Q: What surface of the target does the binder cover?

A: The target is a NUDIX hydrolase from Actinomycetes, possibly one domain of it. The binder, a nanobody, covers a helix, neighboring strands and nearby loops. Everything said here about structures and binding comes from computed predictions, not measurement.

Q: These are the starting sequences, each numbered sequentially rather than by an antibody scheme.

Target: MASQHRETHGAAGVCLTHPGELVLISHEGDHWGLPAARPEGNEQPEETLVREILEEACALVTGYRLLGFSRSLCIEGHERGLVLVQSYWRAEVMVQPYEPRFEVRHRRLIPADPGSTFPLPRILAI

Nanobody: QVQLQESGGGLVQAGGSLRLSCAASGRTDDINFVGWFRKAPGKEREFVAAIFLSSGRTYYADSVKGRFAFSRDNAKNTVYLQMNSLKPEDTAVYYCVALEIRKNWEPTPDNNDYWGQGTQVTVSS

A model of the two together, with the target as the first chain:
């Protein structure tokens, strides 16, 4: 049997500072989202979460809680047929000075209250 | 509460080595993550290295990969950072942080200082 893709896993963090700010990142400064990554090696999802938040958001996780999962199928391109199972986590974080080291070039802290002007993940609305 | 004591800093010539220690005392049973950060004059504090204590998985900033390595002595509740091939750019005060990253976290109104006092590393050219 050819080694077909079946599932891959990822972790994404809804990162909240102690005062209640949401941490968002962006590659180009024009589209803002959650820190998220696929595992490296044999990482567990919480290890992926902590690493991605540290690397892309320059923040230390002090606590986390699993919120849920999404499951999606890649329907086009070189990853066609791949199923991504993305875990979503609420994470309390301590932000550190921002030092972009990867393709993520921007970080923003916004109030996490209901009046936020930035899109929030639908899991937060639950 | 956790108390952290860094040690092992000092003056060393470029190309030399130092071993930093982060010793934890007090309520240490639940510590599951140790990190090192450094602050150089005129620069912001930056990440250096981290370890998950349960799995032993390590992460390093690109600027130190291949030169710095963790080890630990569980009997002494101490985590070491071996620093080899030191460069003048590594000159900084090094701080350890030790965390209980809480699974199934519930929000609390307070924070805790998980940082040590820092240890000076000076690398002369």
């Amino acid at each position: 049997m050819a080694s077909q893709h079946r599932e891959t896993h990822g972790a994404a963090g809804v990162c909240l500072t102690h005062p209640g700010e949401l941490v968002l990142i962006s590659h180009e400064g024009d589209h803002w989202g959650l820190p998220a990554a696929r595992p490296e090696g044999n990482e567990q999802p919480e290890e992926t979460l902590v690493r991605e938040i540290l690397e892309e958001a320059c923040a230390l996780v002090t606590g986390y809680r699993l919120l849920g999962f999404s499951r999606s199928l890649c329907i086009e391109g070189h990853e066609r047929g791949l199923v991504l199972v993305q875990s979503y986590w609420r994470a309390e974080v301590m932000v550190q000075p921002y030092e972009p080291r990867f393709e993520v070039r921007h970080r923003r802290l916004i109030p996490a209250d209901p009046g936020s002007t930035f899109p929030l993940p639908r899991i937060l609305a639950i | 509460q956790v108390q952290l004591q860094e040690s092992g800093g000092g003056l060393v010539q470029a190309g030399g080595s130092l071993r930093l220690s982060c010793a934890a005392s007090g309520r240490t049973d639940d510590i599951n993550f140790v990190g090192w950060f450094r602050k150089a004059p005129g620069k912001e504090r930056e990440f250096v290295a981290a370890i998950f204590l349960s799995s032993g998985r390590t992460y390093y900033a690109d600027s130190v990969k291949g030169r710095f390595a963790f080890s630990r002595d569980n009997a002494k509740n101490t985590v070491y950072l071996q620093m080899n091939s030191l460069k003048p750019e590594d000159t900084a005060v090094y701080y350890c942080v030790a965390l209980e990253i809480r699974k199934n976290w519930e929000p609390t109104p307070d924070n805790n200082d998980y940082w040590g006092q820092g240890t000076q590393v000076t690398v002369s050219s």

What does D30S/R57N do in the first round?

A: It is predicted to be beneficial and becomes the incumbent. In CDR2, Arg57 makes a salt bridge with target Glu47 and contacts target Asn42 and Glu43; Asn57 keeps only a hydrogen bond to Glu47. Position 30, in CDR1, makes no lasting contact either way. The contacts do not explain the gain.

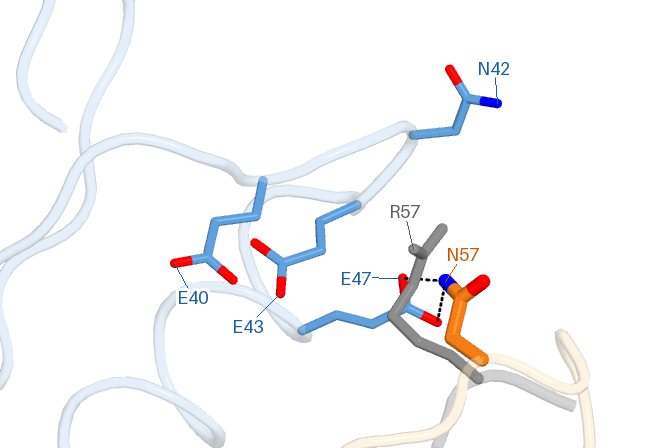
R57N near target Asn42, Glu43 and Glu47, with the old side chain gray, the new orange and target residues blue. Each close-up shows one of several predicted models, with close polar atoms joined by dashes; the text follows the consensus of the predictions, so the two can differ.

Q: What about W105T/N111V, in CDR3?

A: It is predicted to be neutral, so the incumbent stays. Trp105 lies against target Gly63, Tyr64, Arg90 and Glu92, whereas the small threonine only grazes Tyr64 and Arg65. Val111 gains packing on target Thr62 and Met94, which may compensate.

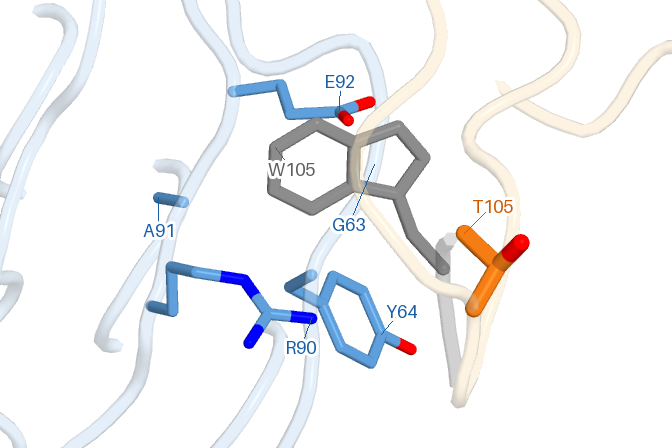
W105T beside target Tyr64, Arg90 and Glu92.

Q: And S55K/R102N?

A: The calculation strongly disfavors it and finds no reliable pose. In the incumbent, CDR2's Ser55 hydrogen-bonds to target Glu47, and CDR3's Arg102 pairs backbone to backbone with target Thr62 and Tyr64. Either replacement could be responsible.

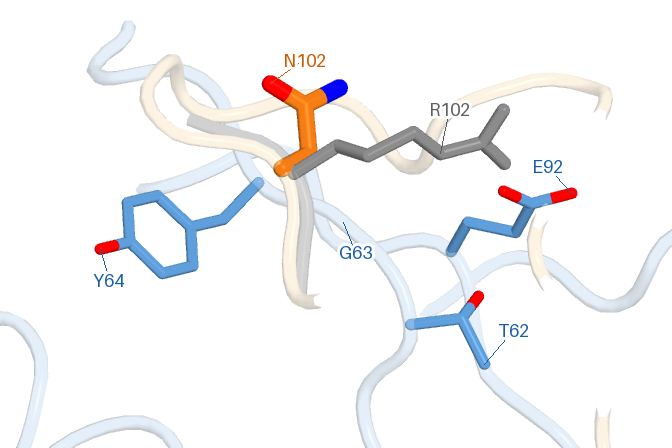
R102N overlaid on the incumbent's pose, near target Thr62, Tyr64 and Glu92.

Q: How does N57G/N104V fare?

A: It ranks far worse. Gly57 loses the hydrogen bond to target Glu47, while Val104 retains asparagine's backbone bond to target Tyr64. The lost bond may matter, as may altered loop shape, since glycine is flexible and valine constrains the backbone.

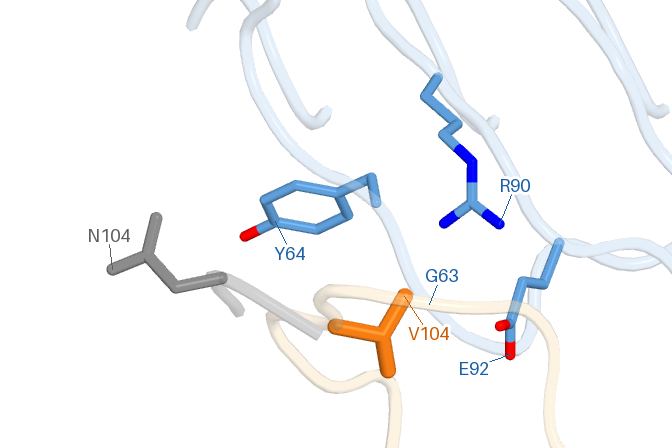
N104V near target Tyr64, Arg90 and Glu92, with the incumbent overlaid on the new pose.

Q: What happens with E100K/I101Q, in CDR3?

A: It underperforms in silico. Position 100 only brushes target Thr62, whichever its charge. Ile101 nestles against target Val50, Val61 and Tyr64, and glutamine trades this for a hydrogen bond to Val61's backbone, probably a poor exchange on a hydrophobic patch.

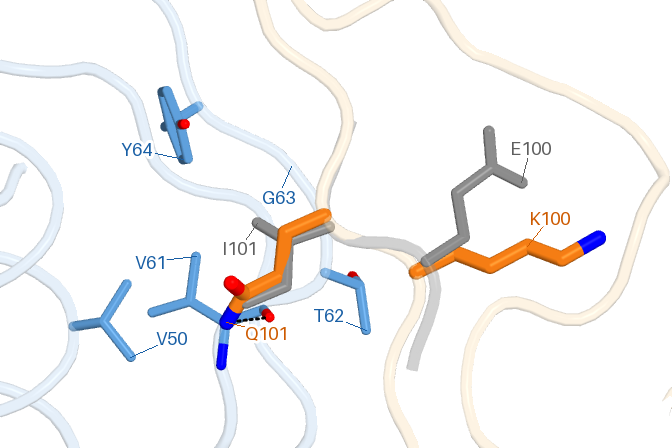
E100K/I101Q beside target Val50, Val61, Thr62 and Tyr64.

Q: And I101F/N104Y?

A: It ranks far worse, with no dependable pose. Two aromatic rings arrive where Ile101 packs and Asn104 bonds to target Tyr64's backbone. Crowding is plausible, though neither ring can be singled out.

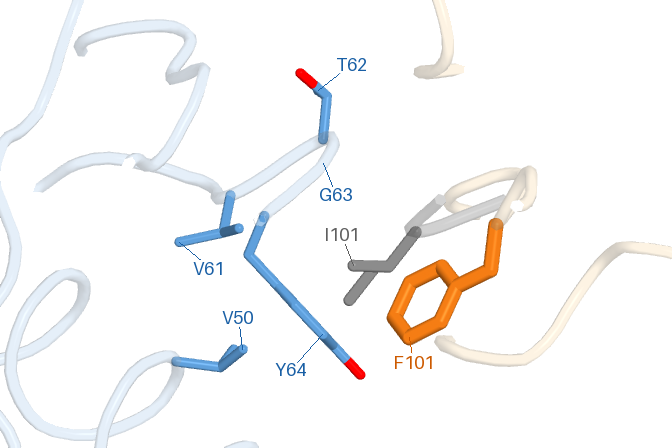
I101F overlaid on the incumbent's pose, near target Val50, Val61 and Tyr64.

Q: What does F33N/S55E do?

A: It is predicted to be strongly deleterious, and the placement becomes uncertain. CDR1's Phe33 covers target Val50, a nonpolar contact that asparagine would serve poorly. Glu55 would put a negative charge near target Glu47, serine's hydrogen-bond partner.

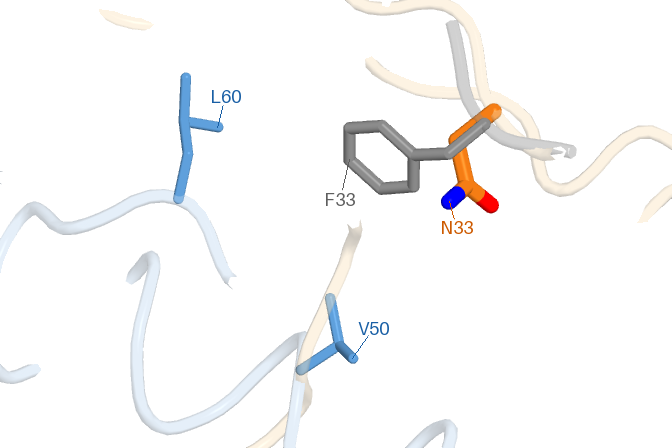
F33N overlaid on the incumbent's pose, near target Val50 and Leu60.

Q: How about F52K/W105K?

A: It underperforms badly in silico, yielding no trustworthy pose. CDR2's Phe52 rests on Glu47 and Val50 of the target helix, and Trp105 on the strands. Lysines replace both broad rings with flexible, charged chains that are probably costly to bury.

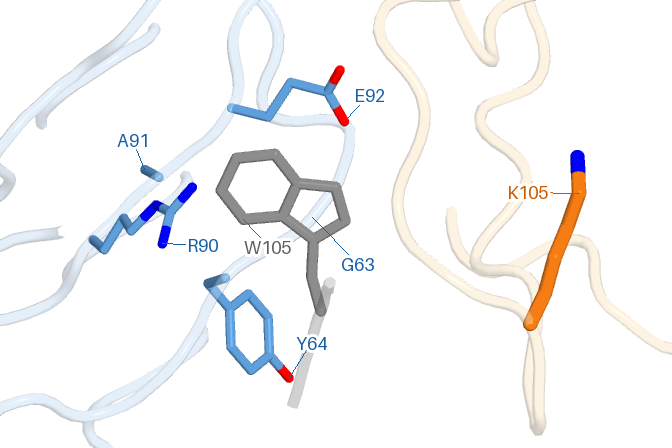
W105K overlaid on the incumbent's pose, near target Tyr64, Arg90 and Glu92.

Q: What comes of I101L/P107I?

A: It is predicted to weaken binding greatly. Leu101 touches target Val61 and Thr62 but loses isoleucine's contacts with Val50 and Tyr64, suggesting that shape matters as well as hydrophobicity. Also in CDR3, Ile107 gives up most of proline's packing on target Arg90, and perhaps its rigidity.

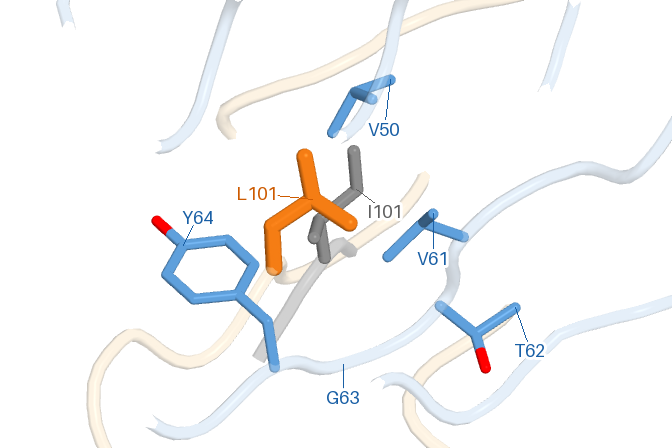
I101L among target Val50, Val61, Thr62 and Tyr64.

Q: And Y59R/R102Y?

A: It is heavily disfavored by the calculation. CDR2's Tyr59 hydrogen-bonds to target Glu43 and packs on Glu43 and Arg51. Arg59 gains salt bridges to target Glu40 and Glu55, but loses Glu43 and puts a like charge beside Arg51, which may outweigh them. Tyr102 preserves the backbone pairing, though its side chain could also contribute.

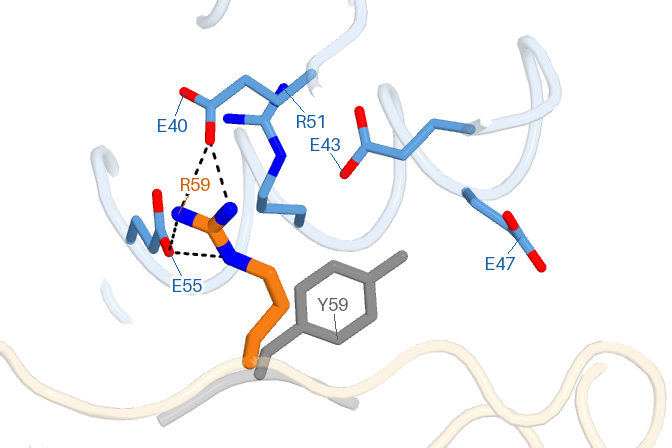
Y59R among target Glu40, Glu43, Arg51 and Glu55.

Q: What does the round with S55K/Y59A show?

A: The variant ranks worse. Lys55 bonds to the backbone of target Asn42 instead of to Glu47. Ala59 scarcely reaches target Arg51 and Glu55, so tyrosine's packing and hydrogen bond are gone. Either change could account for the decline.

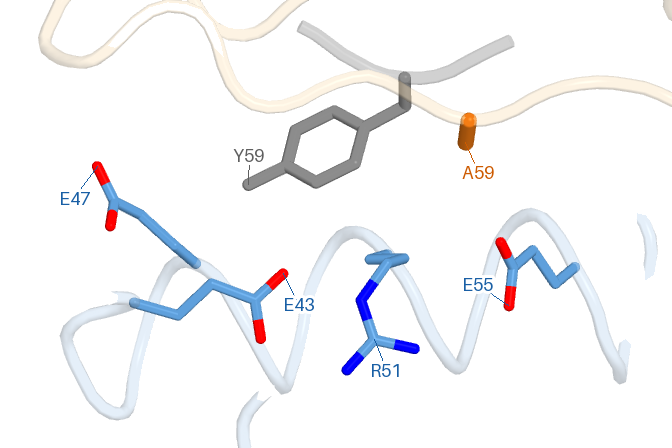
Y59A near target Glu43, Arg51 and Glu55.

Q: How does W105L/D113Y compare?

A: It outperforms the incumbent in silico and takes its place. Leu105 loses tryptophan's hydrogen bond to target Glu92, but retains the packing and the backbone bond to Tyr64, and adds contact with Arg65. In CDR3, Tyr113 lies on target Met94 as aspartate does, and its ring probably suits that nonpolar side chain better. The credit cannot be divided.

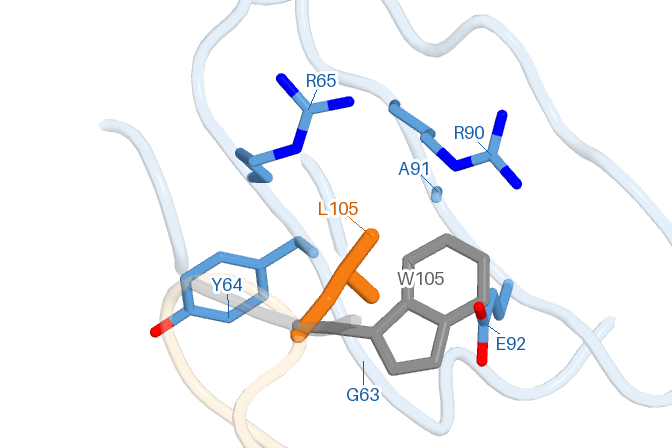
W105L beside target Tyr64, Arg65, Arg90 and Glu92.

Q: What about I101V/R102E?

A: It is predicted to be severely deleterious, with no convincing pose. In the new incumbent, Ile101 touches target Val50 and Tyr64, and Arg102 also forms a salt bridge with target Glu92. Valine may underfill the patch, and glutamate would likely repel Glu92.

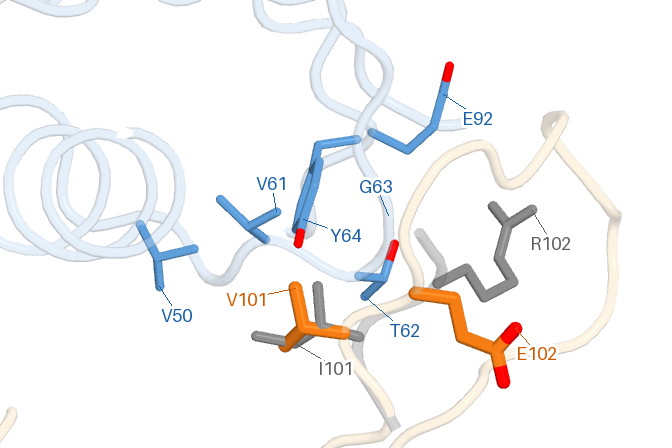
I101V/R102E overlaid on the incumbent's pose, near target Val50, Tyr64 and Glu92.

Q: And F52V/R102D?

A: It ranks far worse, and its pose is unresolved. Valine offers less surface than Phe52 to target Glu47 and Val50, while aspartate would replace Arg102's attraction to target Glu92 with repulsion.

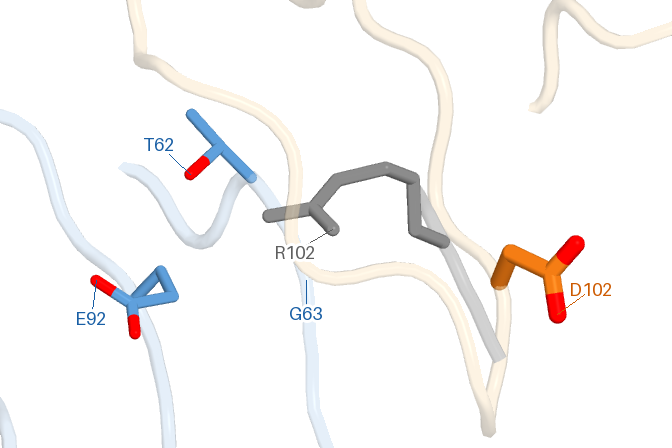
R102D overlaid on the incumbent's pose, near target Thr62 and Glu92.

Q: What does Y59V/I101K do?

A: The calculation disfavors it sharply and gives no credible pose. Valine cannot make Tyr59's hydrogen bond to target Glu43, and lysine would bring charge to the hydrophobic patch that Ile101 occupies.

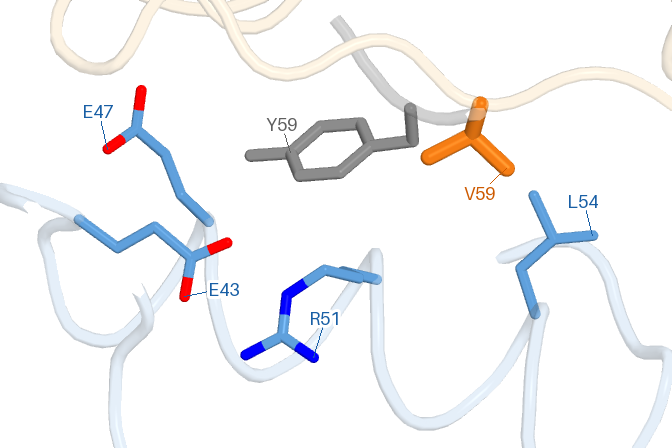
Y59V overlaid on the incumbent's pose, near target Glu43 and Arg51.

Q: Which design is best overall?

A: The one carrying D30S/R57N/W105L/D113Y. It ranks far better than the start, and its interface is confidently predicted.

Final nanobody: QVQLQESGGGLVQAGGSLRLSCAASGRTDSINFVGWFRKAPGKEREFVAAIFLSSGNTYYADSVKGRFAFSRDNAKNTVYLQMNSLKPEDTAVYYCVALEIRKNLEPTPDNNYYWGQGTQVTVSS

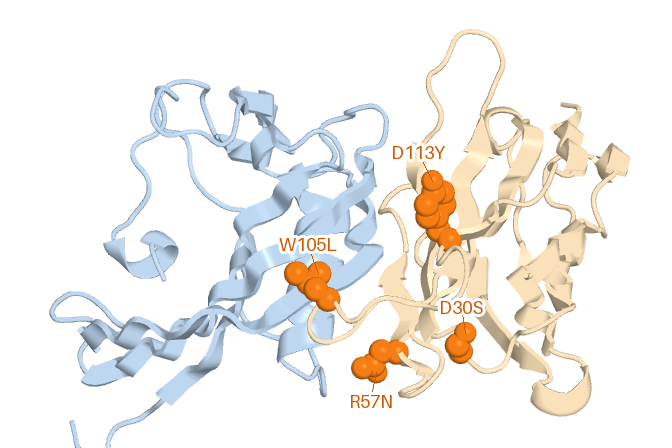
The final complex, with the target pale blue, the binder pale orange and side chains that differ from the start as orange spheres.

Q: What does this target want from a binder?

A: Along the target helix, the predictions favor aromatic binder residues, with Phe33 and Phe52 over Val50 and Tyr59 against Glu43 and Arg51. They also favor small polar side chains, Ser55 and Asn57, bonding to target Glu47.

Along the strands, they favor CDR3 pairing its backbone with target Thr62 and Tyr64. Ile101 fills the hydrophobic patch, Arg102 meets target Glu92, and Leu105 and Tyr113 supply nonpolar surface, the latter over target Met94. Framework Phe37, Phe47 and Trp115 cover target Leu54 and Leu60, though no round probes them.

Because replacements come in pairs, single-position lessons are inferences. Still, the predictions argue against reshaping or charging position 101, removing the aromatic rings at 33, 52 and 59, and placing acidic side chains near target Glu47 or Glu92.